# Nanobody mutations against an ABM domain-containing protein from Enterobacterales

Target, ABM domain-containing protein: MSDKPILIIASMIAKPGKGDELYEVLQRCVPPSRLEQGNVHYDLYRSVENSDSFLFHETWKNAAAVDLHEAQPHFLTLLKEAGPLLAEAPLINKI

Starting design, a nanobody numbered sequentially along the chain: DVQLVESGGGLVQPGGSLRLSCAASESILSNKVWAWYRQGPGEQRELVAVISSNGRTIYADSVKGRFTISRDNAKNMVYLLMSNLRPEDTAVYYCNRGWEEPWGQGTQVTVSS

The predicted pose of the binder on its target:
């Protein structure tokens, strides 16, 4: 159970006109997340049909890896900086 | 599974203080981040404060220096101490584990003269 890989799909929508600003915030989280030992992959996507719409597609080795990720400075900074740019609460699915 | 109950809200005058509490039905002391969010009238829910599993804290700029997030491992509680409250702090306040479902009902804070 606790050793199963965790897939995360996180959808985010920027406030109108804030898409590029949100992109810069989100992309800064990608390299340090990929360096975490528990990370399998960490990919940021931007919708071609709506440039304010973004998706993180992540896989972590297990639940403990996700917990460690959520304690990292880059994750906490993402939470702080992305929040004001979002039009609505993110939709986060952990599988 | 996890149930979240926020409390401690109320009506307060500008400059006043309140302490919000968040009770979780499961231990909050595993390796989880905890946060306070708020939602003003007609507004989106926004991050107020975060405390990581290792005690690192981050605050929204609008509350920095006035609000303090803390946790009590023995009591399974997270707190938000709010001081020098302003009318713009009027909102429903929620605790949560980083934007994840489920959300509690929240606790109303109203700052008005």
């Amino acid at each position: 159970m606790s050793d199963k890989p965790i897939l995360i799909i996180a959808s985010m929508i920027a406030k109108p006109g804030k898409g590029d600003e949100l992109y810069e915030v989100l992309q800064r989280c990608v390299p340090p997340s990929r360096l975490e030992q528990g990370n399998v992959h960490y990919d940021l996507y931007r919708s071609v049909e709506n440039s304010d719409s973004f998706l993180f597609h992540e896989t972590w080795k297990n639940a403990a890896a996700v917990d460690l990720h959520e304690a990292q400075p880059h994750f906490l900074t993402l939470l702080k900086e992305a929040g004001p740019l979002l039009a609505e609460a993110p939709l986060i699915n952990k599988i | 599974d996890v149930q979240l109950v926020e409390s401690g809200g109320g009506l307060v005058q500008p400059g006043g203080s309140l302490r919000l509490s968040c009770a979780a039905s499961e231990s909050i002391l595993s390796n989880k981040v905890w946060a306070w969010y708020r939602q003003g009238p007609g507004e989106q829910r926004e991050l107020v404060a975060v405390i990581s599993s290792n005690g690192r804290t981050i605050y929204a700029d609008s509350v920095k220096g006035r609000f303090t997030i803390s946790r009590d491992n023995a009591k399974n509680m997270v707190y938000l101490l709010m001081s020098n409250l302003r009318p713009e702090d009027t909102a429903v306040y929620y605790c949560n584990r980083g934007w994840e479902e489920p959300w509690g009902q929240g606790t109303q804070v109203t700052v008005s003269s």

Every structure here was computed, and so was every effect on binding; none has been tested in an experiment.

## G98P

This design carried one mutation, G98P, in CDR3. It was far more likely to bind, by the model, and became the working design. Gly98 had only brushed the target's Ile92, whereas Pro98 lay against the target's Leu79. Nearby, the binder's Trp99 gained contact with Met12 and gave up Ala89, Asn31 formed a hydrogen bond with Asp67, and Glu100 no longer sat close to the like-charged Glu70. A likely reason is that proline offers a compact nonpolar surface that glycine lacks, which suits a leucine.

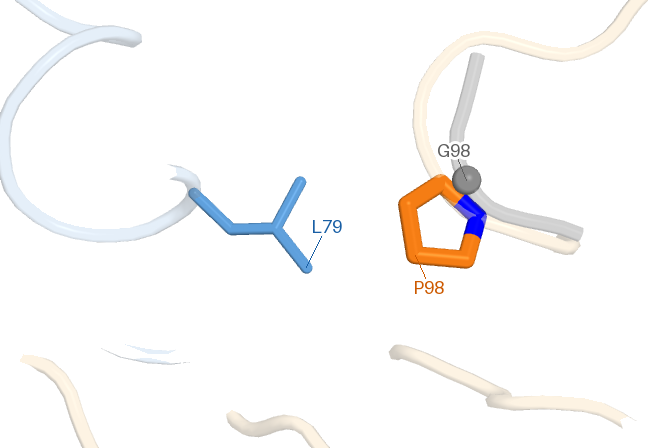
Close-up of G98P with the target's Leu79; the old side chain is gray, the new one orange and the target's residues blue. Throughout, dashed lines are the polar contacts of just the one model drawn; the discussion ignores those that don't recur across predictions.

## S53H, R56E, P98F

Two mutations fell in CDR2, S53H and R56E, and one in CDR3, P98F. By the model, the design was far less likely to bind, so the working design stayed as it was. There, Arg56 reached the backbone of the target's Ala71 through a side-chain hydrogen bond and lay against Pro73 and Leu76, while Pro98 covered Leu79. Ser53 only grazed Ala71. The model could not place the changed design reliably, so its contacts cannot be read, and the three mutations cannot be told apart.

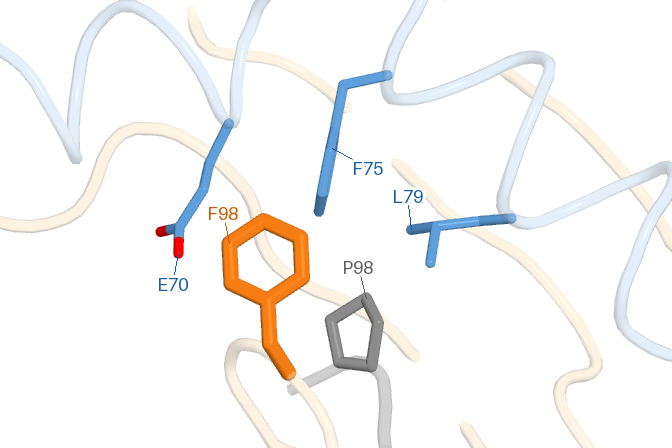
Close-up of P98F with the target's Glu70, Phe75 and Leu79.

## V33S, S53A, R56E, Y59G

V33S changed CDR1, and S53A, R56E and Y59G changed CDR2. The model rated this design less likely to bind, and it was not carried forward. Val33 had rested on the target's Glu70 and Leu76; Ser33 instead made a side-chain hydrogen bond to the backbone of Glu70. Glu56 lost Arg56's hydrogen bond to Ala71 and kept only faint contact with Pro73 and Leu76. Gly59 lost the hydrogen bond that Tyr59's backbone had made to Lys80. Ala53 touched Ala71 as lightly as serine had. The weaker contacts at position 56 may have contributed, but the set does not isolate them.

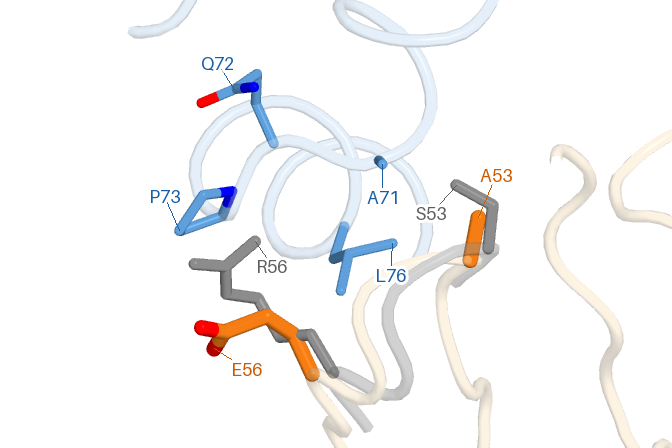
Close-up of R56E and S53A with the target's Ala71, Gln72, Pro73 and Leu76.

## R56I, I58V, Y59E, W99Y

Three CDR2 mutations, R56I, I58V and Y59E, were joined by W99Y in CDR3. This combination was far less likely to bind, by the model, leaving the working design unchanged. Ile56 still covered the target's Pro73 and Leu76 but had no hydrogen bond to Ala71. Val58 kept isoleucine's contacts with Leu76 and Lys80, while Glu59 lost the backbone hydrogen bond to Lys80. Trp99 had spanned Met12, Leu79, Leu86, Pro90 and Ile92; Tyr99 held only Leu79 and Pro90. That smaller, more polar ring may have covered this nonpolar patch less well, though the other mutations could also have mattered.

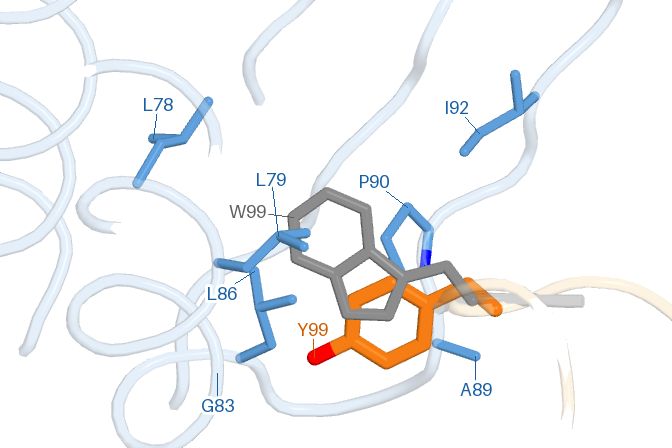
Close-up of W99Y with the target's Leu78, Leu79, Gly83, Leu86, Ala89, Pro90 and Ile92.

## W99D

Here W99D, in CDR3, was the only mutation. The design became far less likely to bind, by the model, and the working design kept its tryptophan. Trp99 had been a broad nonpolar contact, touching the target's Met12, Leu79, Leu86, Pro90 and Ile92. With Asp99 the model found no dependable placement. The probable reason is that a small, negatively charged side chain cannot replace a large aromatic one among such greasy neighbors.

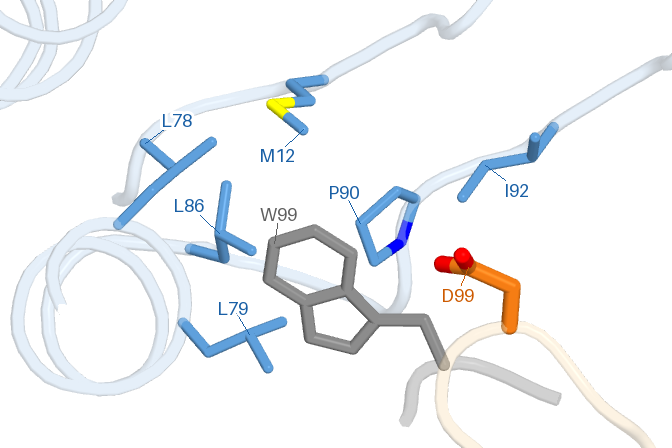
Close-up of W99D, laid onto the earlier design's pose, with the target's Met12, Leu78, Leu79, Leu86, Pro90 and Ile92.

## R56V, Y59G, W99M

R56V and Y59G altered CDR2, and W99M altered CDR3. By the model's estimate this design was far less likely to bind, and none of its mutations was kept. At stake were Arg56's hydrogen bond to the backbone of the target's Ala71, Tyr59's backbone hydrogen bond to Lys80, and Trp99's wide nonpolar contact. No trustworthy placement emerged, so the loss cannot be assigned to any one position.

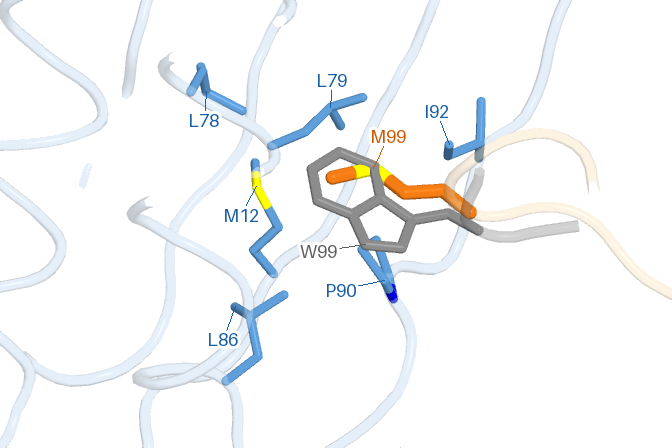
Close-up of W99M with the target's Met12, Leu78, Leu79, Leu86, Pro90 and Ile92.

## S53D

The single mutation S53D lay in CDR2. It made the design far less likely to bind, by the model, so Ser53 remained in the working design. Ser53 had lightly touched the target's Ala71; Asp53 touched both Ala71 and Asp67. Elsewhere, the binder's Asn31 lost its hydrogen bond to Asp67, and Leu47 and Val50 both came away from Leu79. Repulsion between two negative charges, Asp53 and the target's Asp67, is a plausible cause.

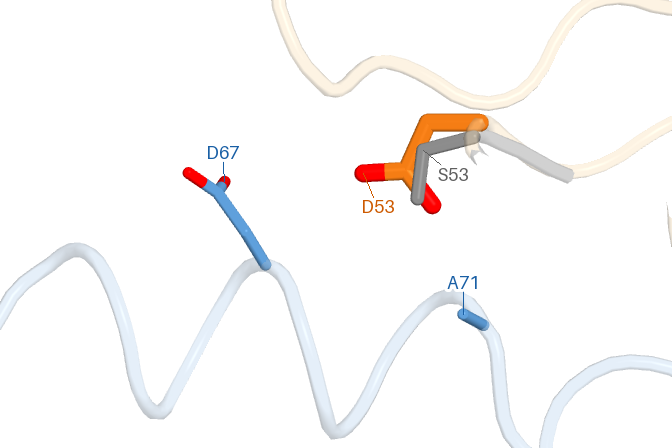
Close-up of S53D with the target's Asp67 and Ala71.

## V33A, W34I, E100R, E101T

V33A and W34I changed CDR1, while E100R and E101T changed CDR3. The design was more likely to bind, by the model, and all four mutations passed into the working design. Ala33 kept only light contact with the target's Glu70, less than valine had made. Positions 34 and 101 had no lasting target contact before or after. Glu100 had none either, but Arg100 formed a salt bridge with Glu70, as did the neighboring Arg97, although both arginines also came near the like-charged Lys94. The new pairing of opposite charges at Glu70 probably helped, but the four mutations were not separated.

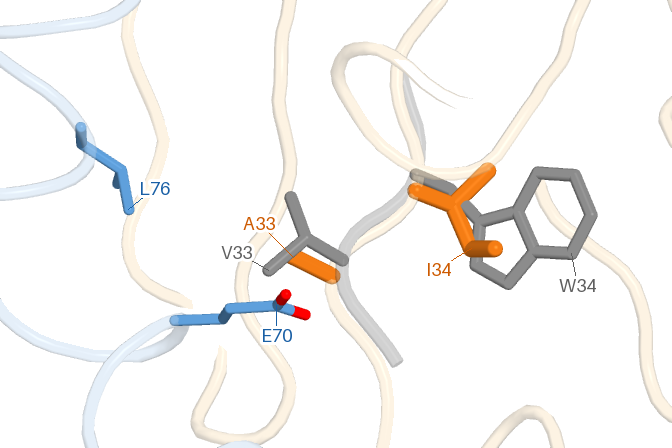
Close-up of V33A and W34I with the target's Glu70 and Leu76.

## A33S, S53L, R100W

This design combined A33S in CDR1, S53L in CDR2 and R100W in CDR3. The model saw it as about equally likely to bind, and the working design was retained. Ser33 gained a side-chain hydrogen bond to the backbone of the target's Glu70, and Leu53 reached Asp67, Leu68 and Ala71. Trp100 gave up arginine's salt bridge with Glu70 but kept a hydrogen bond to it and lay against Glu70 and Lys94. The binder's Ser52 lost contact with Leu76. New contacts may have offset the lost charge pairing, leaving little net change.

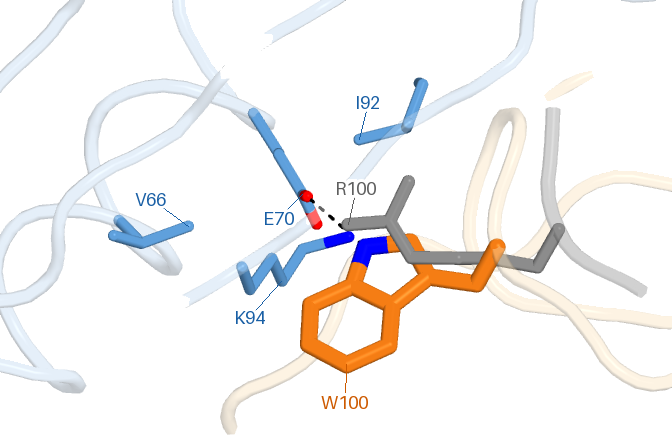
Close-up of R100W with the target's Val66, Glu70, Ile92 and Lys94.

## S52D, Y59R, W99H

S52D and Y59R sat in CDR2, W99H in CDR3. Together they left the design far less likely to bind, by the model, and the working design did not change. Ser52 had fitted against the target's Ala71 and Leu76, and Tyr59's backbone had bonded to Lys80. Trp99 had covered Met12, Leu78, Leu79, Ala82, Leu86 and Pro90. The model gave no reliable position for the replacements. Histidine is smaller and more polar than tryptophan, which may have hurt, but the other two mutations are equally open to blame.

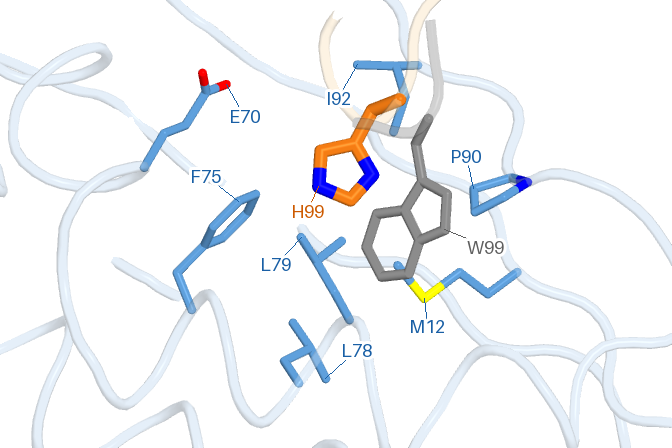
Close-up of W99H, laid onto the earlier design's pose, with the target's Met12, Glu70, Phe75, Leu78, Leu79, Pro90 and Ile92.

## S52L

S52L, in CDR2, was made alone. It proved far less likely to bind, by the model, and Ser52 stayed. That serine rested against the target's Ala71 and Leu76. Leucine is also suited to nonpolar neighbors, yet the model could not settle the complex. The likeliest explanation is size: the larger side chain may not have fitted where serine did.

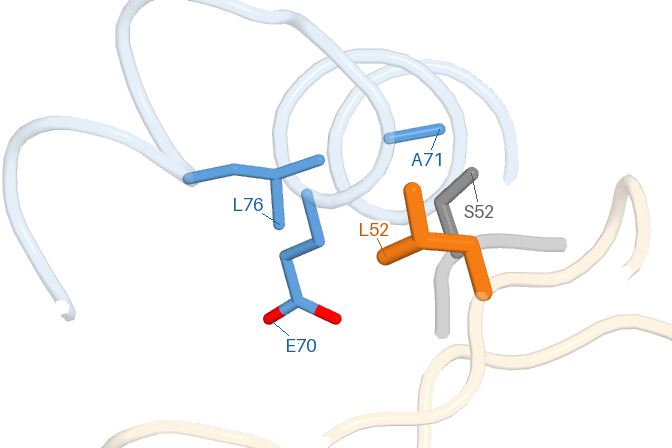
Close-up of S52L with the target's Glu70, Ala71 and Leu76.

## W99M

W99M returned in CDR3, this time as the only mutation. The design was about as likely to bind as before, by the model, and the working design kept Trp99. Met99 held the target's Met12, Leu79 and Pro90 and added Ile92, while losing Leu78, Ala82 and Leu86. The binder's Arg100 also came against Ile92. Methionine is long and nonpolar, which probably let it stand in for tryptophan here.

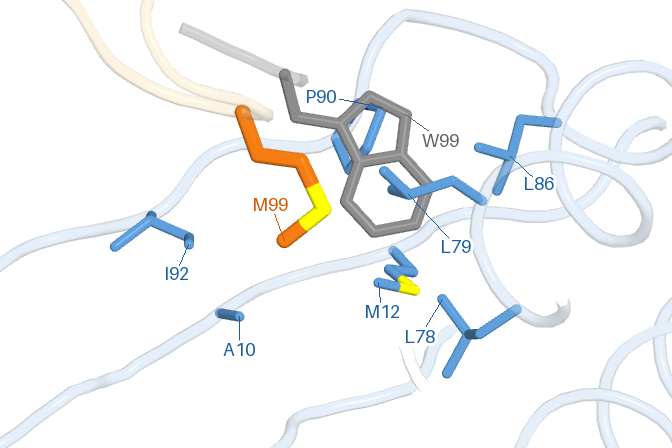
Close-up of W99M with the target's Ala10, Met12, Leu78, Leu79, Leu86, Pro90 and Ile92.

## K32S, I58L, P98G

The mutations were K32S in CDR1, I58L in CDR2 and P98G in CDR3. By the model, this design was far less likely to bind, and all three were dropped. Lys32 had paired its positive charge with the target's Asp67, a salt bridge that serine cannot form. Ile58 had covered Leu76 and Lys80, and Pro98 had covered Phe75 and Leu79. Without a dependable placement for the new design, the share of each mutation remains unknown.

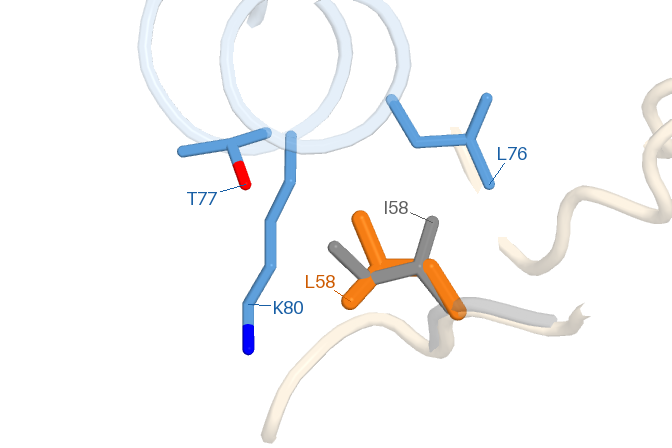
Close-up of I58L, laid onto the earlier design's pose, with the target's Leu76, Thr77 and Lys80.

## Y59H, R97H, R100V

Y59H fell in CDR2, with R97H and R100V in CDR3. The outcome was a design far less likely to bind, by the model, so both arginines stayed in the working design. Arg97 and Arg100 had each formed a salt bridge with the target's Glu70; His97 and Val100 had no lasting target contact. His59 lost the backbone hydrogen bond to Lys80. A new hydrogen bond from the binder's Gln44 to Lys15 did not make up the difference. Loss of positive charge facing Glu70 is the likely main cause, though the mutations came together.

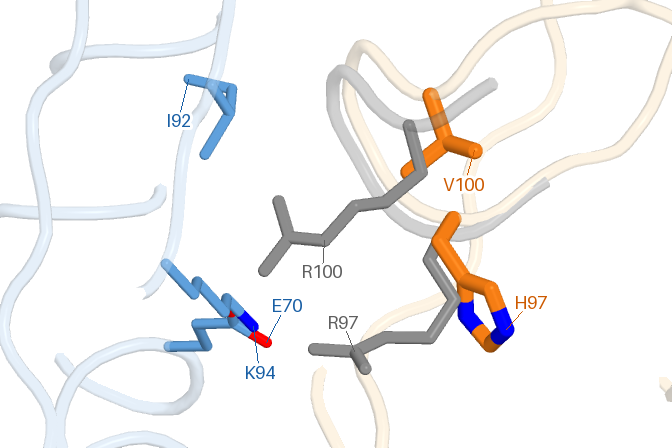
Close-up of R97H and R100V with the target's Glu70, Ile92 and Lys94.

## L29I, N31G, I58V

L29I and N31G changed CDR1, and I58V changed CDR2. This design was more likely to bind, by the model, and it became the working design with all three mutations. Position 29 had no lasting target contact in either form, and Gly31 touched the target's Asp67 as lightly as asparagine had. Val58 kept the contacts with Leu76 and Lys80. Elsewhere, Ser52 lost Leu76 and Tyr59 lost its backbone hydrogen bond to Lys80. The listed contacts therefore do not explain the gain.

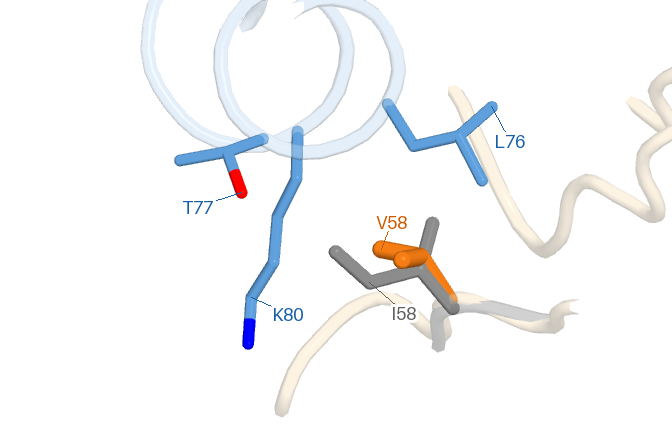
Close-up of I58V with the target's Leu76, Thr77 and Lys80.

## I29L, A33V, N54D, R100E

I29L and A33V were in CDR1, N54D in CDR2 and R100E in CDR3. The model judged the design less likely to bind, and the working design stood. Val33 stayed against the target's Glu70, Asp54 touched Ala71 as faintly as asparagine had, and position 29 again had no lasting contact. Glu100 lost arginine's salt bridge with Glu70. The binder's Val50 came away from Leu79, Pro98 from Phe75 and Trp99 from Ala82. Replacing a positive charge with a negative one near Glu70 probably hurt, but it was not tested alone.

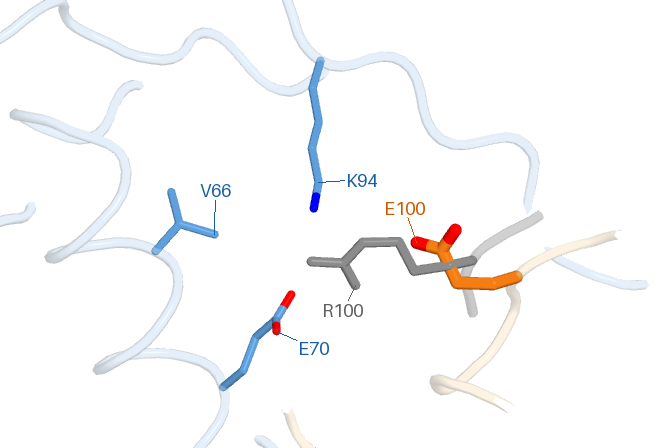
Close-up of R100E with the target's Val66, Glu70 and Lys94.

## N54I, V58W, Y59L

All three mutations, N54I, V58W and Y59L, lay in CDR2. The design was far less likely to bind, by the model, and the working design was unchanged. Val58 had covered the target's Leu76 and Lys80, while Asn54 and Tyr59 had made only slight contact with Ala71 and Lys80. The model reached no reliable placement. Tryptophan's bulk at position 58 may have been a problem, but the trio leaves that unproven.

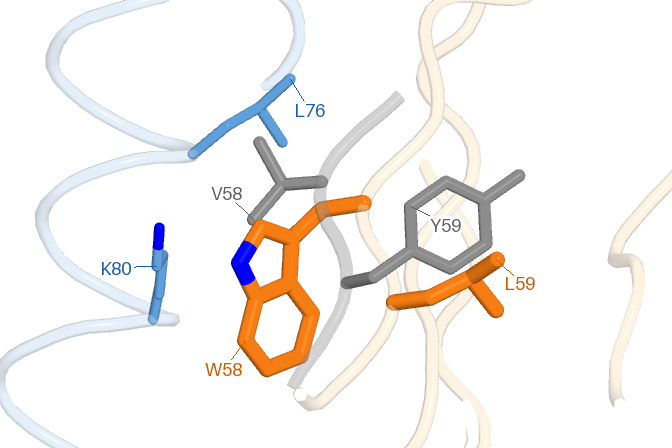
Close-up of V58W and Y59L with the target's Leu76 and Lys80.

## The best design

The best design was the one that added L29I, N31G and I58V to G98P, V33A, W34I, E100R and E101T. It was far more likely to bind than the starting design, by the model.

Final design: DVQLVESGGGLVQPGGSLRLSCAASESIISGKAIAWYRQGPGEQRELVAVISSNGRTVYADSVKGRFTISRDNAKNMVYLLMSNLRPEDTAVYYCNRPWRTPWGQGTQVTVSS

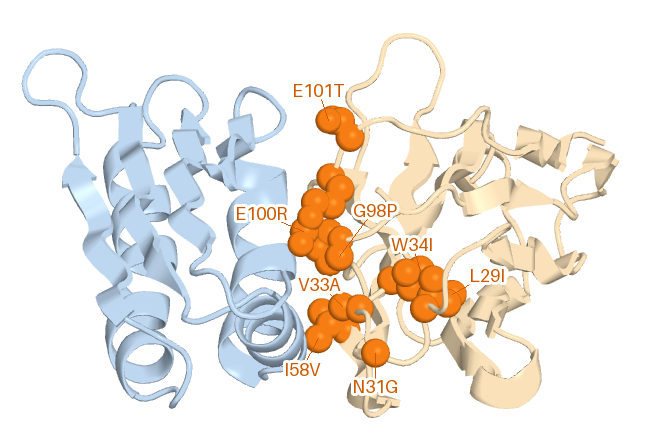
The whole final complex, with the target pale blue, the binder pale orange and the side chains that differ from the start shown as orange spheres.

## What this target wants from a binder

The predictions favor a nonpolar CDR3 tip. Proline at position 98, against the target's Phe75 and Leu79, has the clearest support, since it helped on its own. Position 99 wants a long or broad nonpolar side chain: tryptophan and methionine scored alike in the later design, while aspartate alone was very harmful. Tyrosine and histidine appeared only in losing combinations.

Beside that tip, positive charge at positions 97 and 100 suits the target's Glu70. It is not the only option at 100, where tryptophan was tolerated alongside two other mutations. Glutamate there is best avoided, with the caution that it was never isolated. Lys32 pairs sensibly with the target's Asp67, but its one replacement came in a group.

In CDR2, position 52 favors a small side chain, as leucine alone was very harmful. Position 53 should not carry aspartate near Asp67; leucine was tolerated there within a set. Arg56 looks worth keeping for its hydrogen bond to the backbone of Ala71 and its cover of Pro73 and Leu76, though its replacements were always accompanied. Valine or isoleucine fits position 58 against Leu76 and Lys80; leucine and tryptophan there remain doubtful.

Leu47 and Val50, beside Leu79, and Asp61, paired with Lys80, also belong to the predicted interface. They were never changed, so their importance is inferred from contacts alone.